A methionine on one of the target's helices sits at the heart of this site, with a glutamine and several hydrophobic side chains nearby. The target is an SCP2 sterol-binding domain-containing protein from Pedomonas, possibly just one domain of it, and the binder is a nanobody. All structures and all verdicts on binding are computed, not measured.

Target sequence: MTLAELTEKLRGKAREDLGLRKTIKLDFGNEGIIRFDGTTTPNTVSNDDGPADCTIKVKLADFLDIMTGRKSAQAAFLFGKVRVEGDMGVAMQLSRLVG

Starting nanobody: QVQLQESGGGLVQPGGSLRLSCAASGRTSSGDANSWFRQAPGKEREFVAVAFWGIGRTFYADSVQGRFTVSRDDAKNTVYLQMNSLKPEDTAVYYCAIISAYSRFFKFDYWGQGTQVTVSS

Modelled complex:
Amino acid sequence: MTLAELTEKLRGKAREDLGLRKTIKLDFGNEGIIRFDGTTTPNTVSNDDGPADCTIKVKLADFLDIMTGRKSAQAAFLFGKVRVEGDMGVAMQLSRLVG
Amino acid sequence: QVQLQESGGGLVQPGGSLRLSCAASGRTSSGDANSWFRQAPGKEREFVAVAFWGIGRTFYADSVQGRFTVSRDDAKNTVYLQMNSLKPEDTAVYYCAIISAYSRFFKFDYWGQGTQVTVSS
Repeated sequence: MTLAELTEKLRGKAREDLGLRKTIKLDFGNEGIIRFDGTTTPNTVSNDDGPADCTIKVKLADFLDIMTGRKSAQAAFLFGKVRVEGDMGVAMQLSRLVG
Repeated sequence: QVQLQESGGGLVQPGGSLRLSCAASGRTSSGDANSWFRQAPGKEREFVAVAFWGIGRTFYADSVQGRFTVSRDDAKNTVYLQMNSLKPEDTAVYYCAIISAYSRFFKFDYWGQGTQVTVSS
């Protein structure tokens, strides 16, 4: 699954108004960014960089493994594959977007 | 099949302390993470703390950092939230929750019923 395919998948999910009211940035490093803005009507998803309430730093391959159930998020966090910057409370709600 | 029951709430003066308990019954895992949330009347539920026991890391909301501490007693299958230097702004119903070790993206699999904390002179 490519960044563009993942972006469209999440954009489709965001159209359902997830109730987050926060911004989340998925930072895949050199593979790009997906930024979710839950503060707008409608909610938006883009590949543009910007500020976010919470940034999740992870490789795209690891993110896809977590999303498909091949890895657990807690295990990835334990082994440093996932890093969280900013509002941890927002990170605790990530499953509304990606789950 | 985990049931969570909070206890230890009550009325306390500003500057006081309370210890909340979250007793779990049913099957739990040492890799599970425990979290506390709170909800004041007319407000959204807000994050208070999370402890990832498997990695030995605990995170707190800025509003409670340095005043609240999460701990556990494995023999009693109970998690605690020690709340010190309480302020009227801490008044809320406090909920405990569990994130399964196998959870994708920090999904909260089990929630308690809540315990009321009121900080008032």

Numbering runs sequentially along each chain rather than by an antibody scheme. That methionine is target Met92, and the glutamine is target Gln74. Each candidate mutates the best design so far and is compared with it.

## Candidate 1

Q: Is the Lys107Arg variant a predicted upgrade or downgrade for binding?

A: Neither; a sideways move. Both long, positive side chains at this CDR3 position only graze target Ser95. The lysine stays.

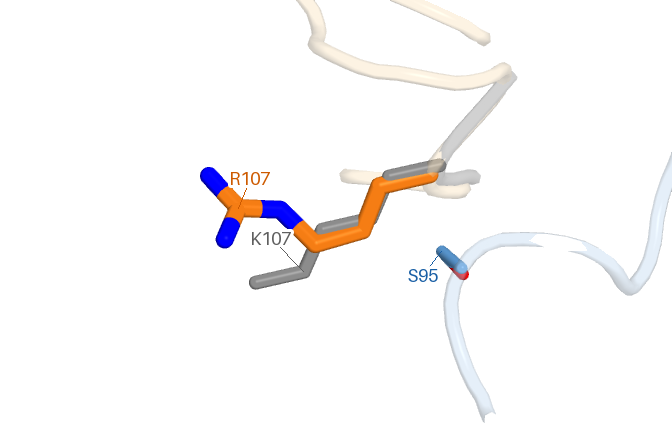
Lys107Arg beside target Ser95, with the old side chain gray, the new one orange and target residues blue. In every panel, a dashed line is a polar contact in that particular model; only those that persist from model to model count as bonds in the text.

## Candidate 2

Q: Up, down or flat: predicted binding after Gly54Val, Ala101Leu and Phe108Pro?

A: Up, and all three are carried forward. In CDR3, Leu101 keeps the backbone hydrogen bond to target Ser72 and adds packing on target Gln74 and Ala75. Val54 in CDR2 and Pro108 in CDR3 make no steady contact. Binder Phe108 and Phe52 give up target Met92 while framework Phe37 gains it, and binder Ser103 loses its backbone bond to target Ala73. No single mutation can take the credit.

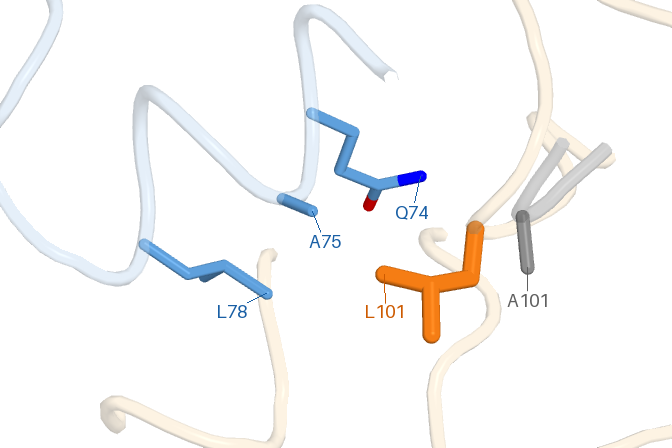
Ala101Leu with target Gln74, Ala75 and Leu78.

## Candidate 3

Q: Does modelled binding get worse or better with Arg57Trp, Ile99Leu and Ser100Gln?

A: Most likely neither, so none is kept. Trp57 in CDR2 rests on target Phe77, which the arginine only brushed. In CDR3, both replacements keep their backbone bonds to target Gln74, and Leu99 still meets target Met92. Binder Arg104 and Phe106 also gain contacts, to no net benefit.

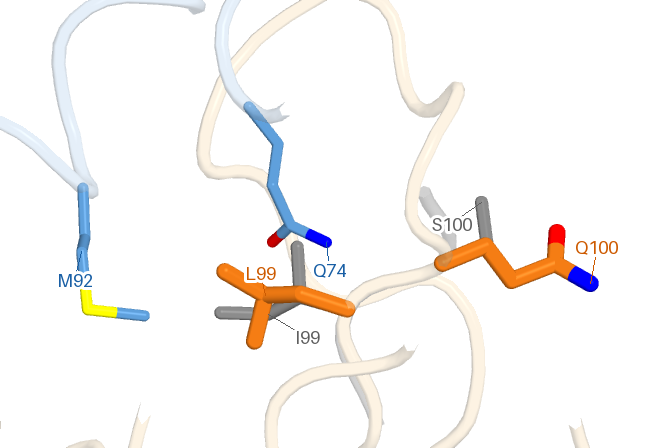
Ile99Leu and Ser100Gln with target Gln74 and Met92.

## Candidate 4

Q: Is Phe59Trp predicted to strengthen or weaken binding?

A: Neither; it stays about the same. The larger ring covers target Phe77 and Met88, just as the CDR2 phenylalanine does, and finds no new partner. Phe59 remains.

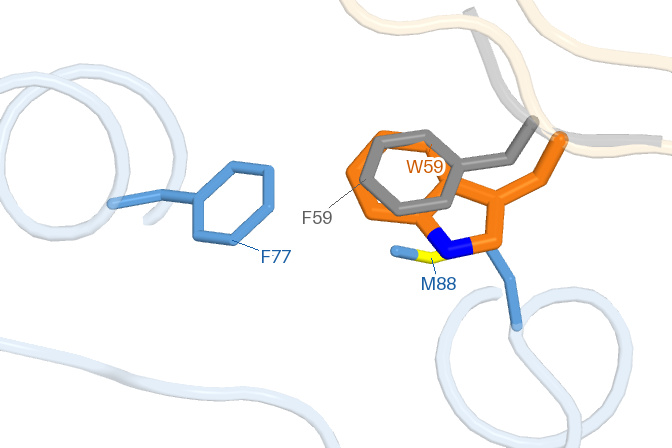
Phe59Trp with target Phe77 and Met88.

## Candidate 5

Q: Is predicted binding gained or reduced with Ser35Gly, Ile99Phe and Ser103Lys?

A: Reduced, and the set is dropped. Gly35 in CDR1 loses a faint touch on target Met92, Phe99 keeps the isoleucine's contacts, and Lys103 only skims target Ala73. Elsewhere, binder Phe52 leaves target Gln74, and binder Arg104 and Phe105 lose their holds on target Met67. CDR3 may have shifted, though the responsible mutation is unclear.

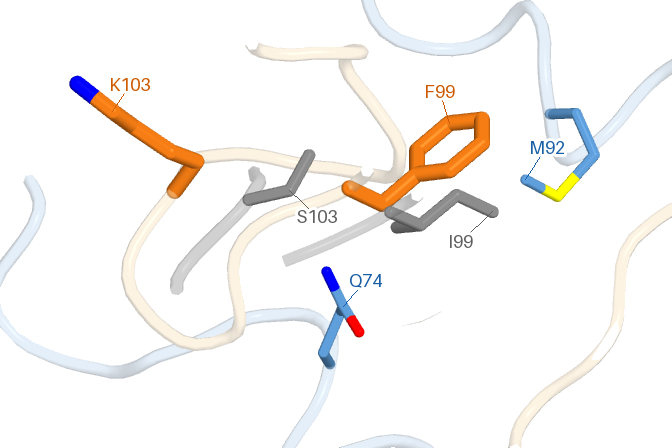
Ile99Phe and Ser103Lys with target Gln74 and Met92.

## Candidate 6

Q: What happens to computed binding with Phe59Leu, Leu101Ala and Phe106Ser?

A: It gets much weaker, and the nanobody can no longer be placed reliably. All three side chains shrink, including CDR3's Phe106, which lay against target Ala73, Gln74, Phe77 and Met92. Losing so much hydrophobic surface at once is a plausible cause. None is kept.

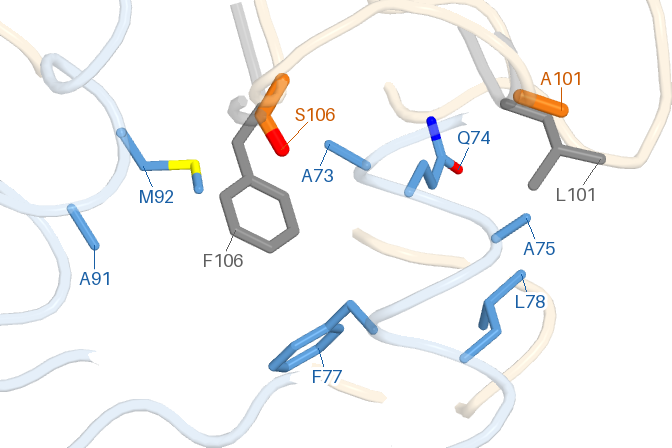
Phe106Ser and Leu101Ala with target Ala73, Gln74, Ala75, Phe77 and Met92.

## Candidate 7

Q: Is Val50Trp an expected upgrade or downgrade for binding?

A: A downgrade. The CDR2 valine sits against target Met92. Tryptophan keeps that contact and reaches target Met88, while binder Ile99 gains packing on target Gln74. Added contacts do not explain a decline, but the bulky ring may crowd a snug spot. Val50 stays.

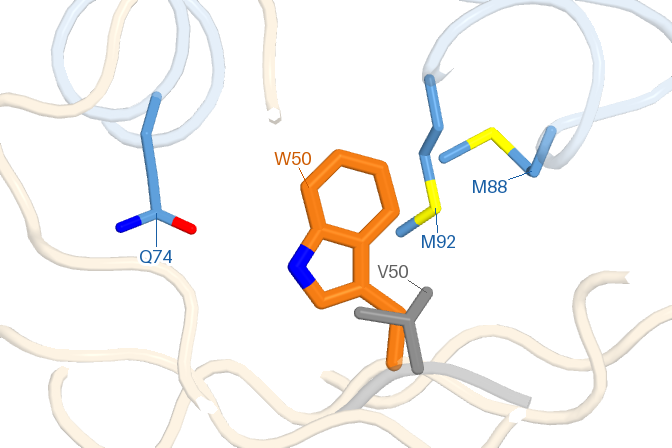
Val50Trp with target Gln74, Met88 and Met92.

## Candidate 8

Q: Up, down or flat: predicted binding after Ser35Phe, Val50Trp and Ile99Leu?

A: Far down, so all are discarded. Phe35 presses on target Met92, and Trp50 spreads across target Phe77, Met88 and Met92. Leu99 lies against target Gln74 but loses the backbone bond to it and the contact with target Met92. Binder Phe106 also leaves that glutamine. Two new rings around one methionine may be too many.

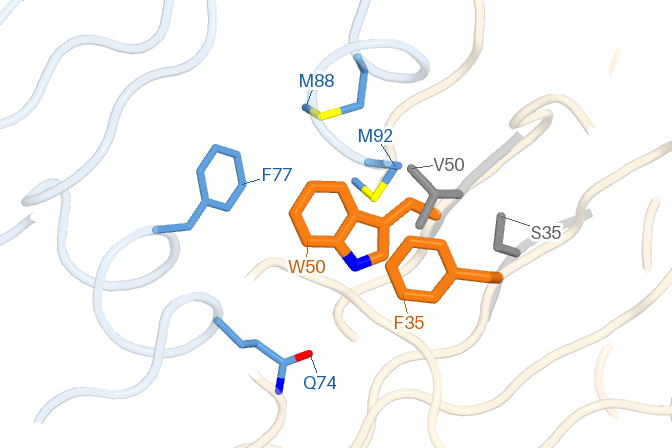
Val50Trp and Ser35Phe with target Gln74, Phe77, Met88 and Met92.

## Candidate 9

Q: Does modelled binding get worse or better with Phe59Tyr?

A: Most likely neither. Tyrosine preserves the ring's packing on target Phe77 and Met88, and its hydroxyl adds no hydrogen bond to the target. The phenylalanine stays.

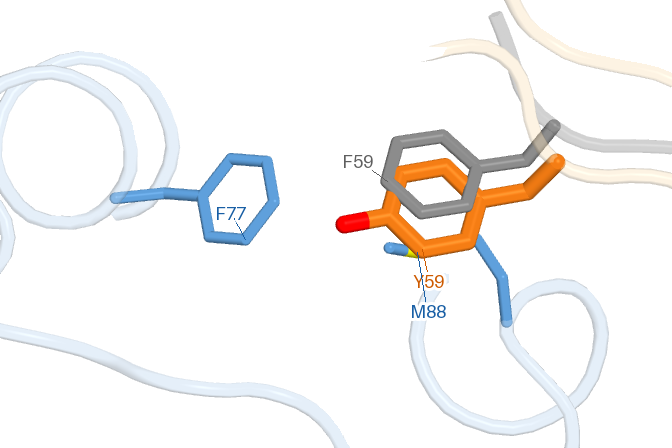
Phe59Tyr with target Phe77 and Met88.

## Candidate 10

Q: Is Ala33Asn predicted to strengthen or weaken binding?

A: Neither, and it is not adopted. In CDR1, asparagine turns a glancing contact with target Gln74 into a hydrogen bond. However, binder Phe52 comes off that glutamine and binder Leu101 off target Ala75, which may cancel the benefit.

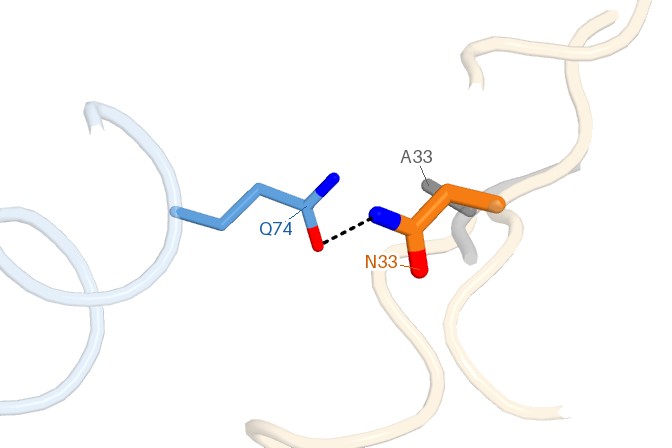
Ala33Asn with target Gln74.

## Candidate 11

Q: Is predicted binding gained or reduced with Asp32Tyr?

A: Gained, and Tyr32 joins the best design so far. The CDR1 aspartate hardly reaches target Gln74, whereas tyrosine packs on it and hydrogen-bonds to its backbone. A ring with a polar tip seems to suit this spot.

The neighbours rearrange too. Binder Ser103 gains a backbone bond to target Gln74, and Pro108 meets target Met92. Binder Phe52 loses its packing on the glutamine, and Ile99 and Leu101 lose their backbone bonds to the target.

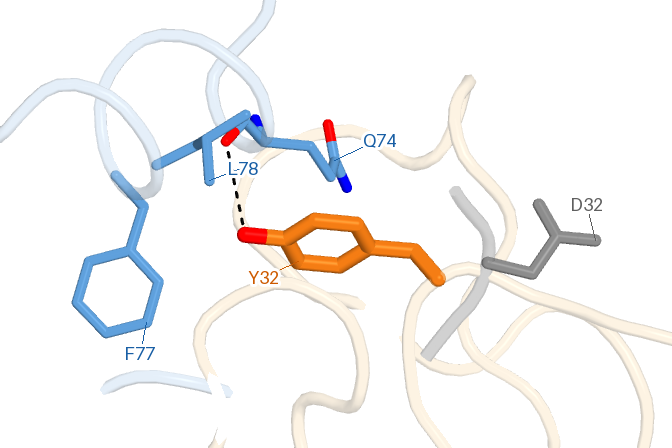
Asp32Tyr with target Gln74, Phe77 and Leu78.

## Candidate 12

Q: What happens to computed binding with Phe105Leu?

A: It is roughly unchanged. This CDR3 phenylalanine nestles among target Phe63, Ile66, Met67, Leu94 and Val98, while leucine rests only on target Ser95. The contacts do not explain why leaving that hydrophobic pocket costs so little. Phe105 is retained.

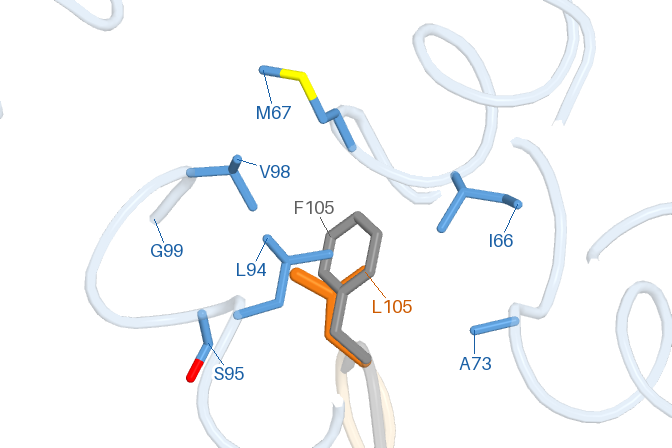
Phe105Leu with target Ile66, Met67, Leu94, Ser95 and Val98.

## Candidate 13

Q: Is Leu101Ala a predicted upgrade or downgrade for binding?

A: Neither. With Tyr32 in place, Leu101 only brushes target Ser72 and Gln74, and alanine does the same. The larger side chain appears dispensable here, though it stays.

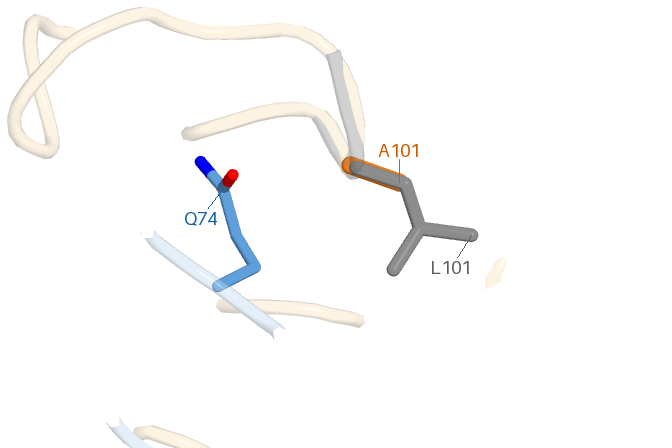
Leu101Ala with target Gln74.

## Candidate 14

Q: Up, down or flat: predicted binding after Arg104Tyr, Phe105Asn and Phe106Val?

A: Sharply down, with no dependable binding arrangement, so the set is rejected. It replaces the arginine that bonds to the backbone of target Met67, makes the pocket residue polar, and removes the ring lying on target Ala73, Phe77, Met88 and Met92. This CDR3 stretch probably anchors the binder, but the individual costs cannot be separated.

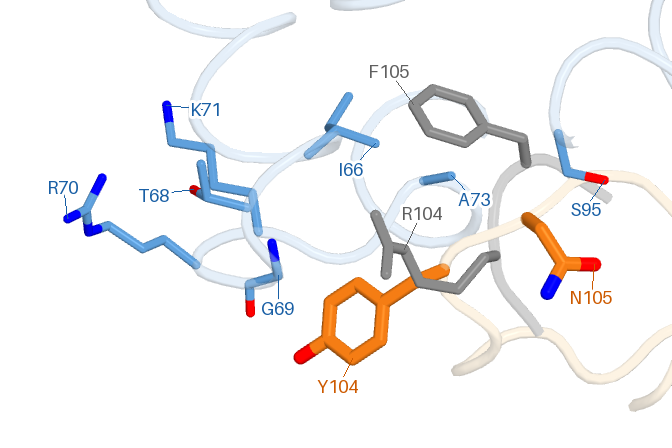
Arg104Tyr and Phe105Asn, laid onto the earlier design's pose, with target Ile66, Gly69, Ala73 and Ser95.

## Candidate 15

Q: Does modelled binding get worse or better with Ser35Gly, Ser103Ala and Pro108Gly?

A: Much worse, most likely, and no convincing complex emerges. Beforehand, Ser103 makes a backbone bond to target Gln74, Pro108 packs on target Met92, and Ser35 grazes that methionine. Two new glycines, one replacing a rigid proline, might leave the loops too flexible. None is carried forward.

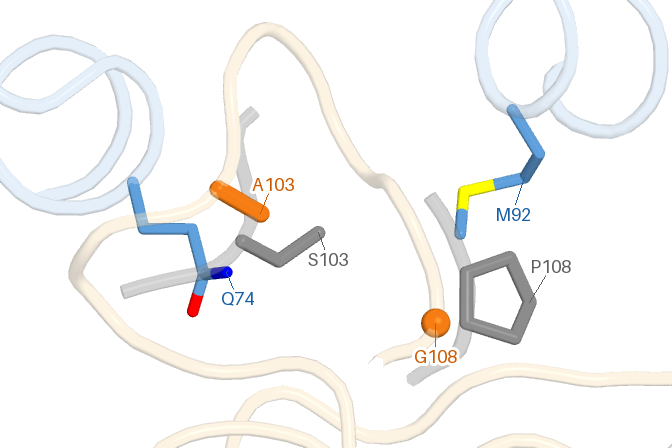
Ser103Ala and Pro108Gly with target Gln74 and Met92.

## Candidate 16

Q: Is Phe59Leu predicted to strengthen or weaken binding?

A: To weaken it greatly, so Phe59 stays. Leucine still meets target Met88 but loses target Phe77. Since tyrosine and tryptophan both keep that contact and perform comparably to phenylalanine, the position appears to need an aromatic ring. This mutation could also account for much of candidate 6's decline.

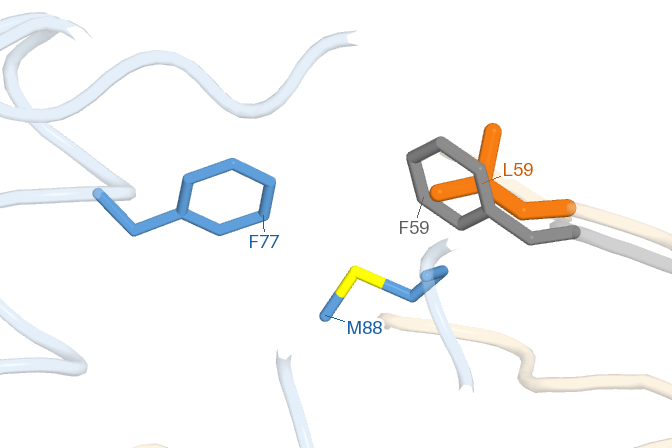
Phe59Leu with target Phe77 and Met88.

## Candidate 17

Q: Is predicted binding gained or reduced with Phe105Trp?

A: Gained, and the mutation is kept. Trp105 retains target Phe63, Ile66, Leu94 and Val98 and trades target Met67 for Ala73. It also bonds to the backbone of target Gly99 and, through its own backbone, to target Gln74. Binder Phe47 gains target Met88 and binder Phe106 gains target Val84 and Ala91, while binder Ser100 loses its bond to the glutamine.

Because leucine does about as well as phenylalanine, the advantage may lie in the new hydrogen bonds and neighbouring adjustments more than in pocket filling alone.

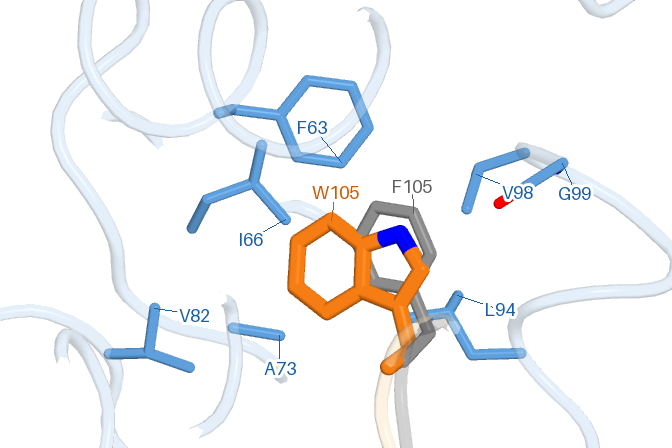
Phe105Trp with target Phe63, Ile66, Ala73, Leu94, Val98 and Gly99.

## The resulting design

Candidate 17 is the overall best, carrying Asp32Tyr, Gly54Val, Ala101Leu, Phe105Trp and Phe108Pro. It is predicted to bind far better than the starting nanobody, and its interface is modelled with confidence.

Final sequence: QVQLQESGGGLVQPGGSLRLSCAASGRTSSGYANSWFRQAPGKEREFVAVAFWVIGRTFYADSVQGRFTVSRDDAKNTVYLQMNSLKPEDTAVYYCAIISLYSRWFKPDYWGQGTQVTVSS

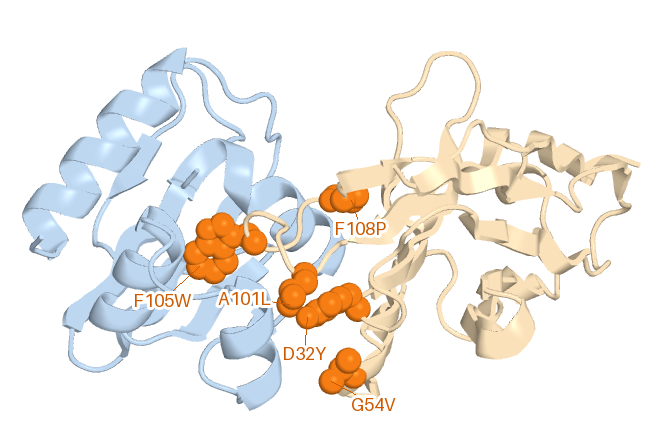
The final complex, with the target pale blue, the binder pale orange and side chains that differ from the start as orange spheres.

## What this target wants

The predictions favor a largely hydrophobic binder surface. Binder Phe37, Phe47, Val50, Ile99, Phe106 and Pro108 surround target Met92, and Phe52, Val54 and Ile55 cover the patch formed by target Phe77 and Leu78. Binder position 59 calls for an aromatic ring spanning target Phe77 and Met88, while position 50 does better with compact valine than with tryptophan.

They also favor rings that can hydrogen-bond: tyrosine at binder position 32, against target Gln74, and tryptophan at 105, in the pocket lined by target Phe63, Ile66, Leu94 and Val98. Binder Arg104, which bonds to the backbone of target Ile66 and Met67, and Phe106 look worth preserving, though neither is tested alone. Positions 101 and 107 tolerate the swaps tried.

The predictions argue against leucine at 59, extra bulk around target Met92, replacing the 104–106 stretch wholesale, and combinations that put glycine at 35. An added contact is no guarantee of stronger predicted binding.